Mutating a nanobody against a bacterial Rieske domain-containing protein

Target, a bacterial Rieske domain-containing protein: MPEFVKVARTDDIPAGQARMVEVNGKEIALFNVGGSLHAIDNTCTHVGGPLCEGEIEGVEVTCPWHGAVFDVTTGQVLGPPAGQGVSRYNVRVDGLDIEVEV

Starting nanobody, numbered sequentially along its chain: QVQLQESGGGLVQAGGSLRLSCKASGITSRIKTMTWYRQAPGKERELVALITRGGIIYTVDSVKGRFTISRDNVQNTVYLEMNNLKPEDTAVYYCNAWLRGTYDEYWGQGTQVTVSS

Computed backbone of the complex, before any changes:
């Protein structure tokens, strides 16, 4: 049964930044895009590069290993060499806590 | 809008070298990634190499060590240096540009590379 789990505090992830969190053995990248929080798998579908370390431009993250591009709001792959998207997770803020539904 | 022009293709014997060029014009400041693809007869188009605005380079395993992608930002040109060419490298090579902030892709018309044994 999915449930929201506290993973970070709001001040842990300033606008324009990302952070990896681990929830139930899953590596999830949290992105703060203009004040909005978004969560996707941290693992690039190409060969496993860490998306939380990628360059963020708007809603796009570029994997630092080989340049695959993903939409952080949907998990959709936008550019090669990855050919598949990543999973997206619901995020909410409760007070100062960031929670992810897993 | 971006226009892409490939050049440098031709006929070469196995073991030879070619340098492909892709010159970009138009709104080139928005280009995020320049990519070389190729399509052999009867096969699907496949990625060969890419270079991002930030300098990340990827080259597929089948040509790694033989092909090198590079970029000249002053001339808005991307190159593919192809060494030790093999008959299986025979294909039409396409330049592709992907623009930041959109899903728009732009393609060149392609340049033929033919490697004879």
């Amino acid at each position: 049964m999915p449930e929201f789990v506290k993973v970070a505090r709001t001040d842990d992830i300033p606008a324009g930044q990302a952070r990896m969190v681990e929830v139930n053995g899953k590596e999830i990248a949290l992105f703060n895009v203009g004040g909005s929080l978004h969560a996707i798998d941290n693992t690039c579908t190409h060969v496993g590069g860490p998306l939380c370390e990628g360059e963020i431009e708007g809603v796009e993250v570029t994997c630092p290993w080989h340049g695959a591009v993903f939409d952080v709001t949907t998990g959709q792959v936008l550019g090669p060499p990855a050919g598949q998207g990543v999973s997206r997770y619901n995020v909410r803020v409760d007070g100062l806590d960031i929670e992810v539904e897993v | 809008q971006v226009q892409l022009q490939e050049s440098g293709g031709g006929l070469v014997q196995a073991g030879g070298s070619l340098r492909l060029s892709c010159k970009a014009s138009g709104i080139t400041s928005r280009i995020k990634t320049m990519t070389w693809y190729r399509q052999a007869p009867g096969k699907e188009r496949e990625l060969v190499a890419l270079i991002t605005r930030g300098g990340i380079i990827y080259t597929v395993d089948s040509v790694k060590g033989r092909f090198t992608i590079s970029r000249d930002n002053v001339q808005n040109t991307v190159y593919l240096e192809m060494n030790n060419l093999k008959p299986e490298d025979t294909a039409v090579y396409y330049c592709n540009a992907w623009l930041r902030g959109t899903y728009d892709e732009y393609w060149g018309q392609g340049t033929q590379v033919t490697v004879s044994s």

Every structure here is computed, and every binding outcome is a prediction drawn from those structures rather than a measurement.

1. The pair L50R and G101S is expected to weaken the complex greatly relative to the starting design, our first parent. In the parent, L50 of CDR2 rests against target P80, and the backbone of G101 in CDR3 hydrogen-bonds to target E60. The variant cannot be placed reliably on the target. Arginine may bring an unwelcome charge to a nonpolar contact, or serine may restrict a backbone that needs glycine's freedom.

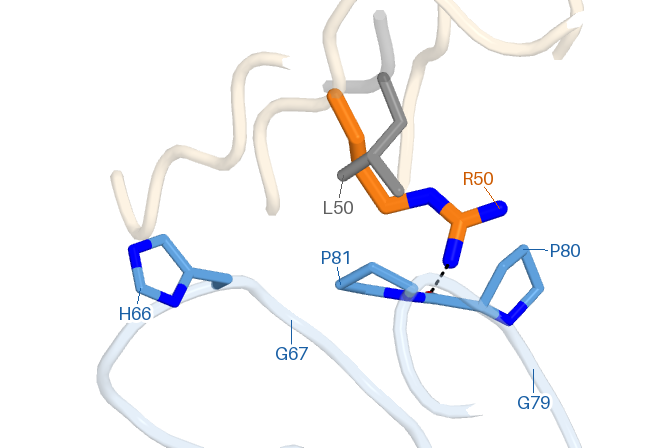
L50R near target G79, P80 and P81, with the old side chain gray, the new one orange and target residues blue. Here and below, any dashes link polar atoms that lie close in one sampled model; the text goes by what most predictions agree on, which may be fewer bonds.

2. Following I56L and Y58P, both in CDR2, the nanobody is predicted to bind less tightly. The parent's I56 lies against target P64, H66 and G67, while Y58 hydrogen-bonds to target H46 and contacts H46, H66 and P81. The variant's position is uncertain. Leucine shifts a branch point, and proline removes the aromatic ring and constrains the backbone; either could spoil the fit.

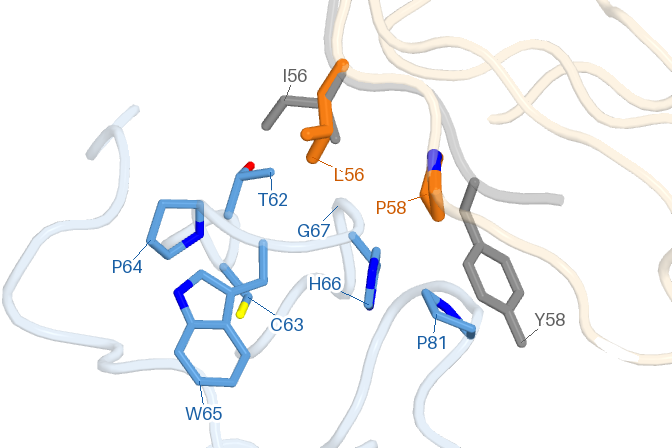
I56L and Y58P, laid onto the parent's pose, near target P64, H66, G67 and P81.

3. For L50V, T52S and G101D, the prediction is weaker binding than the parent's. No dependable binding geometry emerges. Valine shortens the side chain that reaches target P80, and serine trims a CDR2 residue that only grazes target G67. Aspartate puts a negative charge where the binder's backbone meets target E60, so repulsion is plausible, though the three effects cannot be separated.

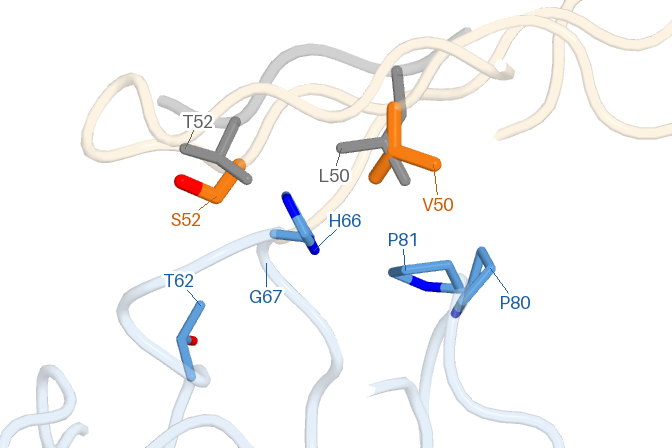
L50V and T52S near target H66, G67, P80 and P81.

4. Together, Y58L and Y103F are expected to weaken the complex substantially. Leucine offers neither the flat ring that Y58 sets against target H46, H66 and P81 nor its hydroxyl. In CDR3, phenylalanine keeps the ring with which Y103 meets target L78 but drops the polar tip. With no trustworthy model of this complex, either mutation could be responsible.

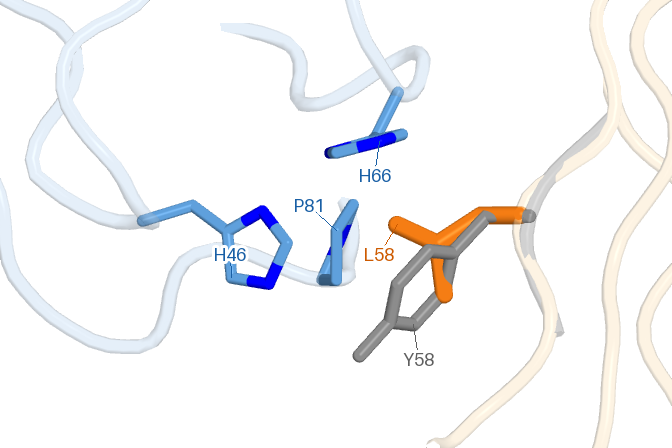
Y58L, laid onto the parent's pose, beside target H46, H66 and P81.

5. With Y58F and W98F, the nanobody is predicted to hold the target less tightly. In the parent, Y58 hydrogen-bonds to target H46, and W98 of CDR3 both leans on target L78 and hydrogen-bonds to its backbone. Phenylalanine preserves aromatic character but has no side-chain donor, and it is smaller than tryptophan. The variant's placement is unresolved, yet the result suggests that a ring alone is insufficient at one or both sites.

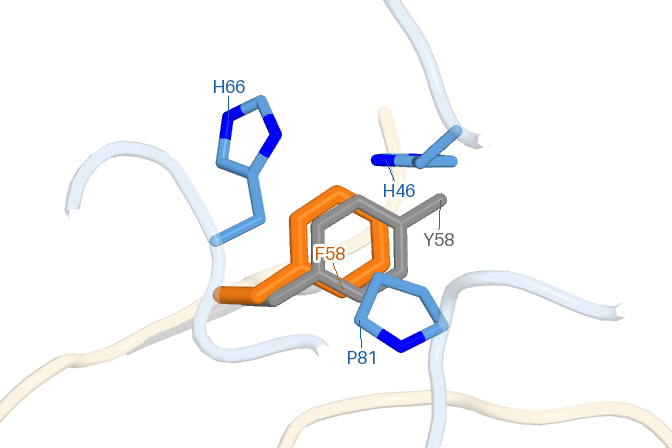
Y58F beside target H46, H66 and P81.

6. For Y103L alone, predicted binding falls below the parent's. The tyrosine lies against L78 in a target loop, and leucine might seem a natural partner for another leucine. The variant nevertheless has no well-defined position on the target. Hydrophobicity is evidently not enough here, and the shorter side chain may lack the necessary reach or polar end.

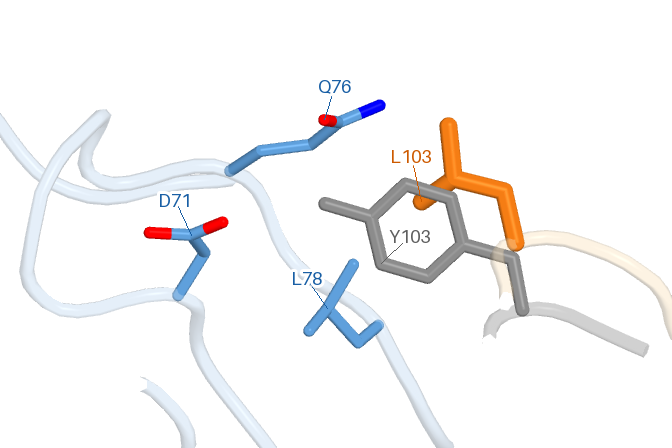
Y103L near target D71, Q76 and L78.

7. The single mutation I56A is expected to weaken the complex severely. Isoleucine covers target P64, H66 and G67, where a loop runs into a strand, whereas alanine offers only a methyl group. No convincing arrangement of the two proteins remains. Since nothing else changes, the nonpolar bulk of I56 is probably a major support of the interface.

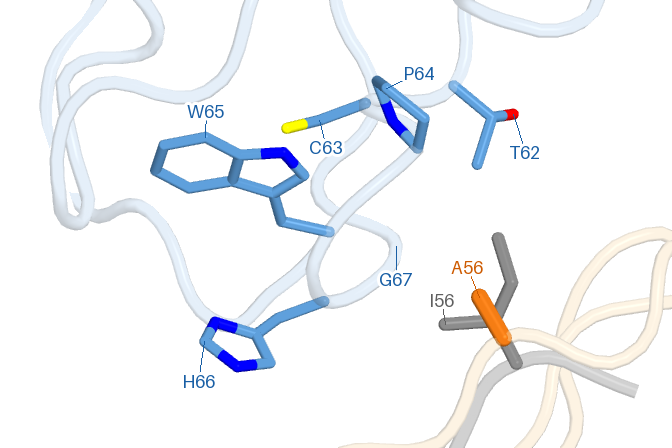
I56A near target P64, W65, H66 and G67.

8. Following Y58T, W98T and G101H, predicted binding is looser. The threonines replace large rings that meet target H46, H66 and P81 on one side and L78 on the other. Histidine adds bulk where the glycine backbone bonds to target E60. Lost contact area and crowding are both possible causes, but the variant is too uncertainly modelled to distinguish them.

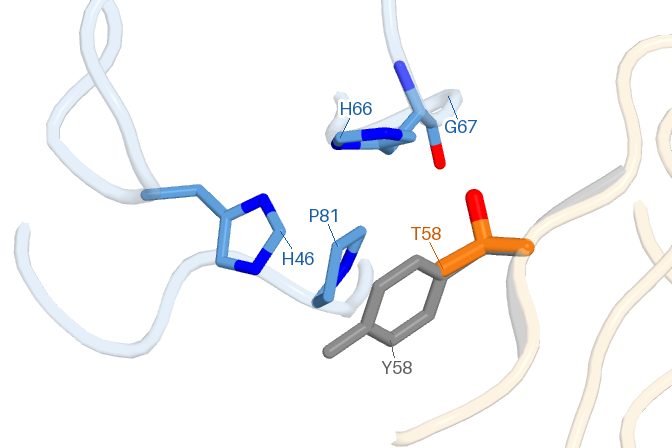
Y58T, laid onto the parent's pose, near target H46, H66 and P81.

9. For L50F with T102L, the forecast is much weaker binding. Both mutations enlarge a side chain, one against target P80 and the other in CDR3, where T102 brushes target E60. The variant finds no reliable seat. Phenylalanine may be too big for the space leucine fills, or the new leucine may sit poorly near a carboxylate.

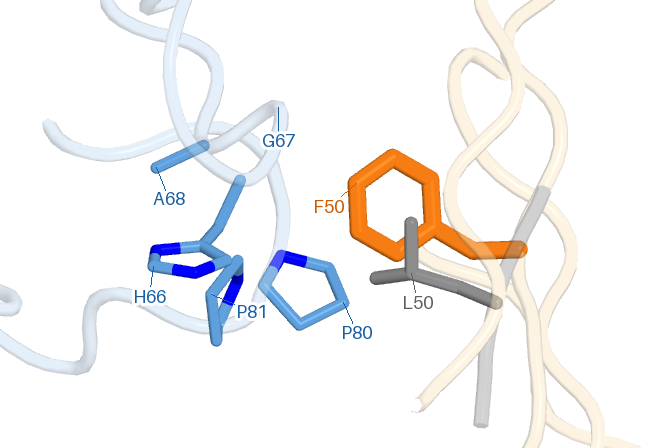
L50F near target H66, G67, P80 and P81.

10. K32G, in CDR1, is expected to weaken the complex. The parent's lysine forms salt bridges with E57 and E60 on the target's strands and also contacts target V69. Glycine removes both the charge and the hydrocarbon stem, and the modelled complex becomes uncertain. A long, positive side chain appears well matched to this acidic patch and its nonpolar neighbor.

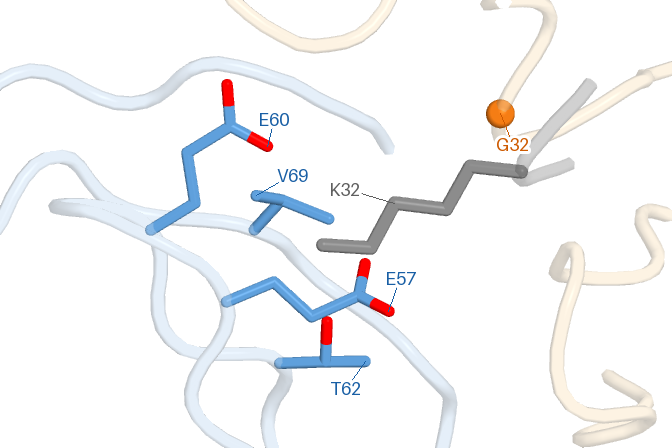
K32G near target E57, E60, T62 and V69.

11. After T35N, also in CDR1, the nanobody is predicted to bind less tightly. T35 makes only glancing contact with target P80, so the contacts do little to explain why the variant cannot be positioned with confidence. Perhaps a polar amide suits this spot less well than a compact, branched side chain.

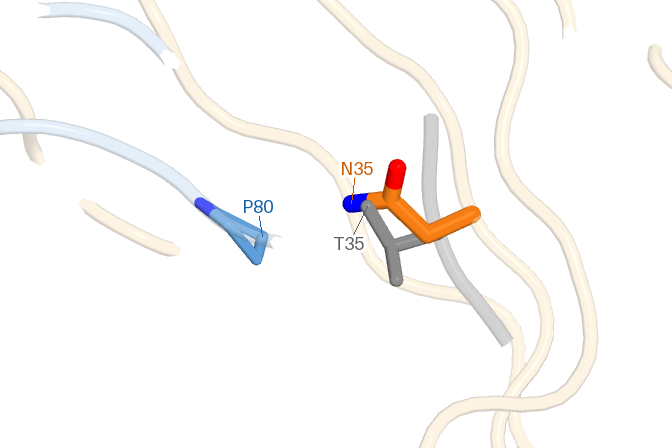
T35N near target P80.

12. For Y58N, the computed outcome is weaker binding than the parent's. Asparagine can form hydrogen bonds, but it is too short to reproduce tyrosine's coverage of target H46, H66 and P81, and the variant's orientation is unclear. This mutation isolates position 58 and suggests that polarity alone cannot replace the large ring.

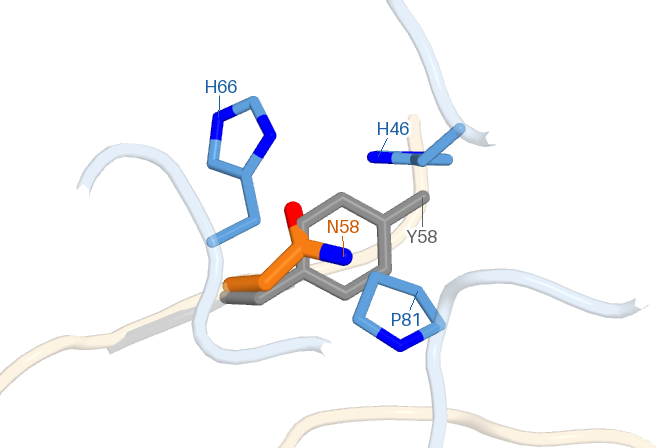
Y58N, laid onto the parent's pose, beside target H46, H66 and P81.

13. The combination T52S, Y58H and W98H is expected to loosen the complex. Serine removes a methyl group near target G67. Histidine retains a ring and hydrogen-bonding ability, but is smaller than either Y58, which meets target H46, H66 and P81, or W98, which meets target L78. Reduced reach is a reasonable guess, although the variant yields no firm geometry and no mutation can be singled out.

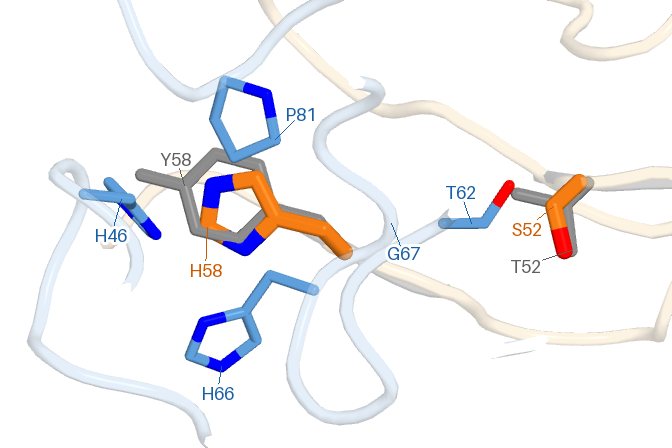
Y58H and T52S near target H46, H66, G67 and P81.

14. Following T35V, R53H and T102S, the nanobody is predicted to bind more tightly, and this variant becomes the parent. V35 grazes target P80 just as threonine did. Position 53 in CDR2 has no persistent target contact before or after, and S102 keeps a light touch on target E60 while adding one on L78. These small differences do not explain the gain, which belongs to the three mutations as a group.

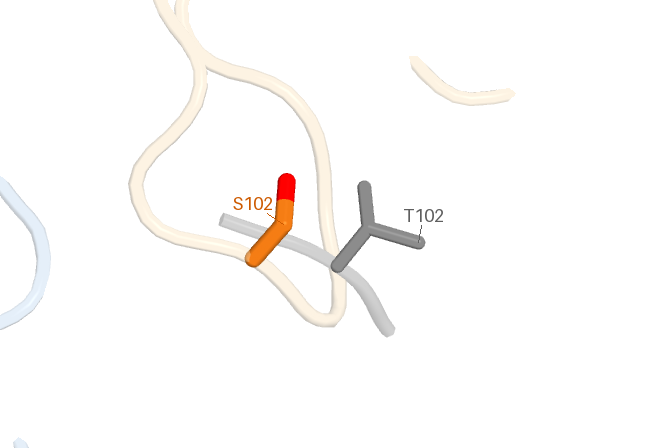
T102S, with no target residue close enough to be drawn.

15. For G54Y, in CDR2, predicted binding is much stronger than the new parent's, and the mutation is carried forward. Glycine makes no lasting contact, whereas tyrosine lies against E55 and T62 on the target's strands. The binder's neighboring H53 also gains a hydrogen bond to target E57. The ring probably helps by covering unused surface, and may also settle the loop so that H53 reaches its partner.

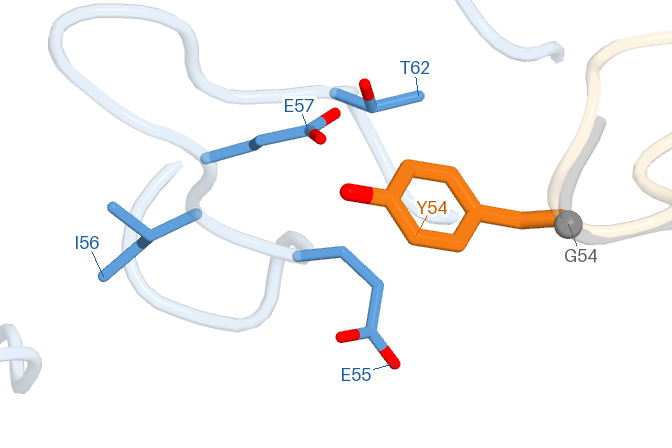
G54Y near target E55, E57 and T62.

16. Y58F with R100T is expected to weaken the complex greatly. F58 keeps the contacts with target H46, H66 and P81, and in this parent Y58 already lacks its earlier hydrogen bond. In CDR3, however, R100's salt bridge to target E57 gives way to faint contact with E57 and E60. Elsewhere, Y54 gains a hydrogen bond to target E57 and Y103 loses one to target T74. The missing salt bridge is the likeliest cause, although R100T is not tested alone.

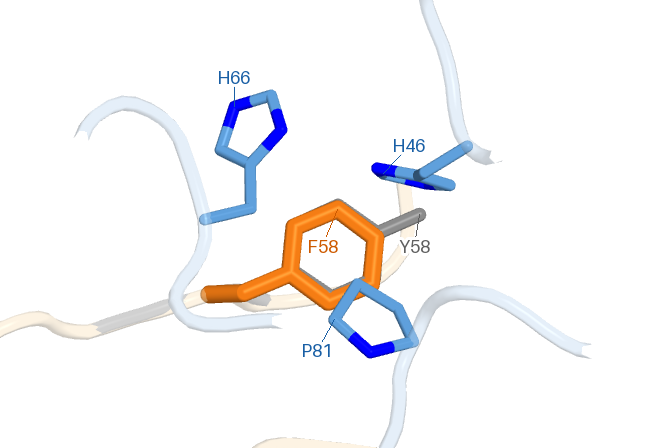
Y58F beside target H46, H66 and P81.

17. Following T33I, in CDR1, the nanobody is predicted to bind less tightly. Threonine only skims target V69, while isoleucine presses against both V69 and G79. The added contact does not account for the loss. The larger side chain may crowd the interface, or the threonine hydroxyl may help shape the binder.

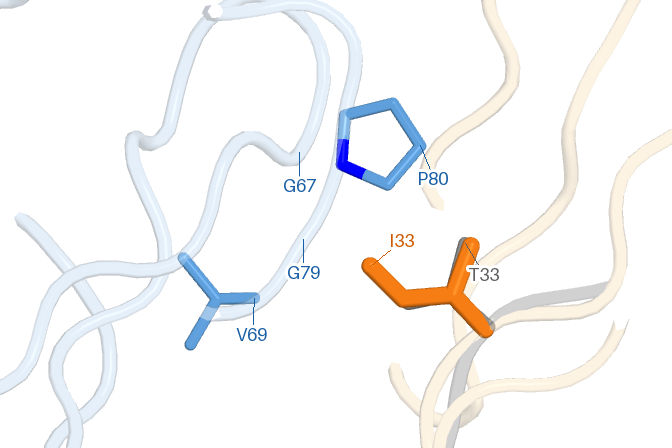
T33I near target V69, G79 and P80.

18. For Y58F, R100Y and S102K, predicted binding is far below the parent's. F58 again preserves the ring contacts, but Y100 merely brushes target E57 and E60, and K102 grazes E60 without forming a replacement salt bridge. Although Y54 gains a hydrogen bond to target E57, K32 loses its bond to the target's L78 backbone, T52 its contact with target G67, and Y103 its bond to target D71. The result again points to R100, but variants 16 and 18 also share Y58F.

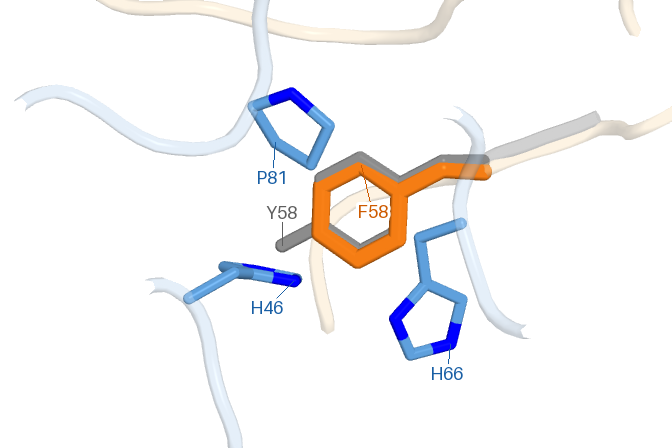
Y58F alongside target H46, H66 and P81.

19. L99I with Y103R, both in CDR3, is expected to strengthen the complex, and both are kept. Position 99 has no stable target contact in either form. The parent's Y103 hydrogen-bonds to target D71, T74 and Q76 and lies against Q76 and L78; R103 retains only the L78 contact, while S102 gains a backbone hydrogen bond to target E60. The contacts do not fully explain the gain. Arginine has the length and polar end that leucine lacks in variant 6, and may suit the acidic surroundings, but L99I could equally contribute.

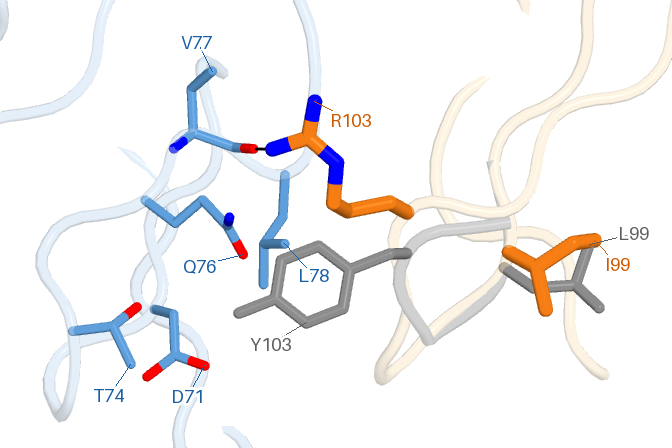
Y103R and L99I near target D71, T74, Q76 and L78.

Variant 19 is the best design overall. It carries T35V, R53H, G54Y, L99I, T102S and Y103R, has a confidently modelled interface, and is predicted to bind far more tightly than the starting nanobody.

Final sequence: QVQLQESGGGLVQAGGSLRLSCKASGITSRIKTMVWYRQAPGKERELVALITHYGIIYTVDSVKGRFTISRDNVQNTVYLEMNNLKPEDTAVYYCNAWIRGSRDEYWGQGTQVTVSS

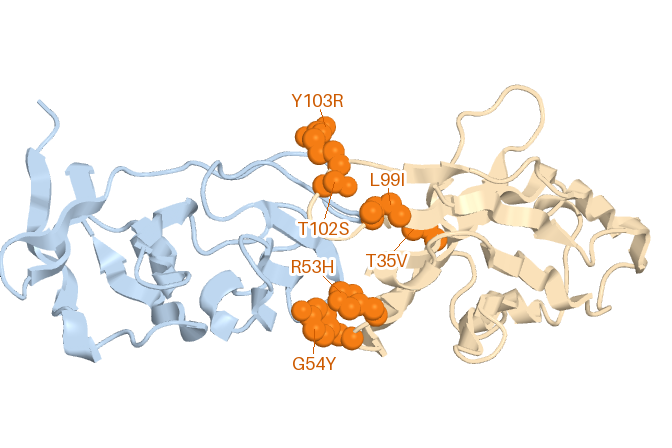
The final complex, with the target pale blue, the binder pale orange and side chains that differ from the start shown as orange spheres.

Against this target, the predictions favor positive and hydrogen-bonding groups facing the acidic strands. The binder's K32 pairs with target E60 and R100 with target E57. H53 also bonds to E57, and the backbone at G101 and S102 bonds to E60. Beside this patch, an aromatic side chain at binder position 54, covering target E55 and T62, gives the clearest predicted gain from a single mutation.

Around the target's loops, the predictions favor closely fitting nonpolar and aromatic side chains: I56 against target P64, H66 and G67, Y58 against H46, H66 and P81, framework L47 and CDR2 L50 against P80 and P81, and W98 against L78, G79 and P80. Position 103, next to target L78, seems to want a long side chain with a polar end.

The single mutations argue against stripping down binder positions 32, 56 or 58, and against isoleucine at 33, asparagine at 35 or leucine at 103. With less certainty, because the evidence comes from combined mutations, the predictions also favor leaving L50, W98, R100 and G101 as they are.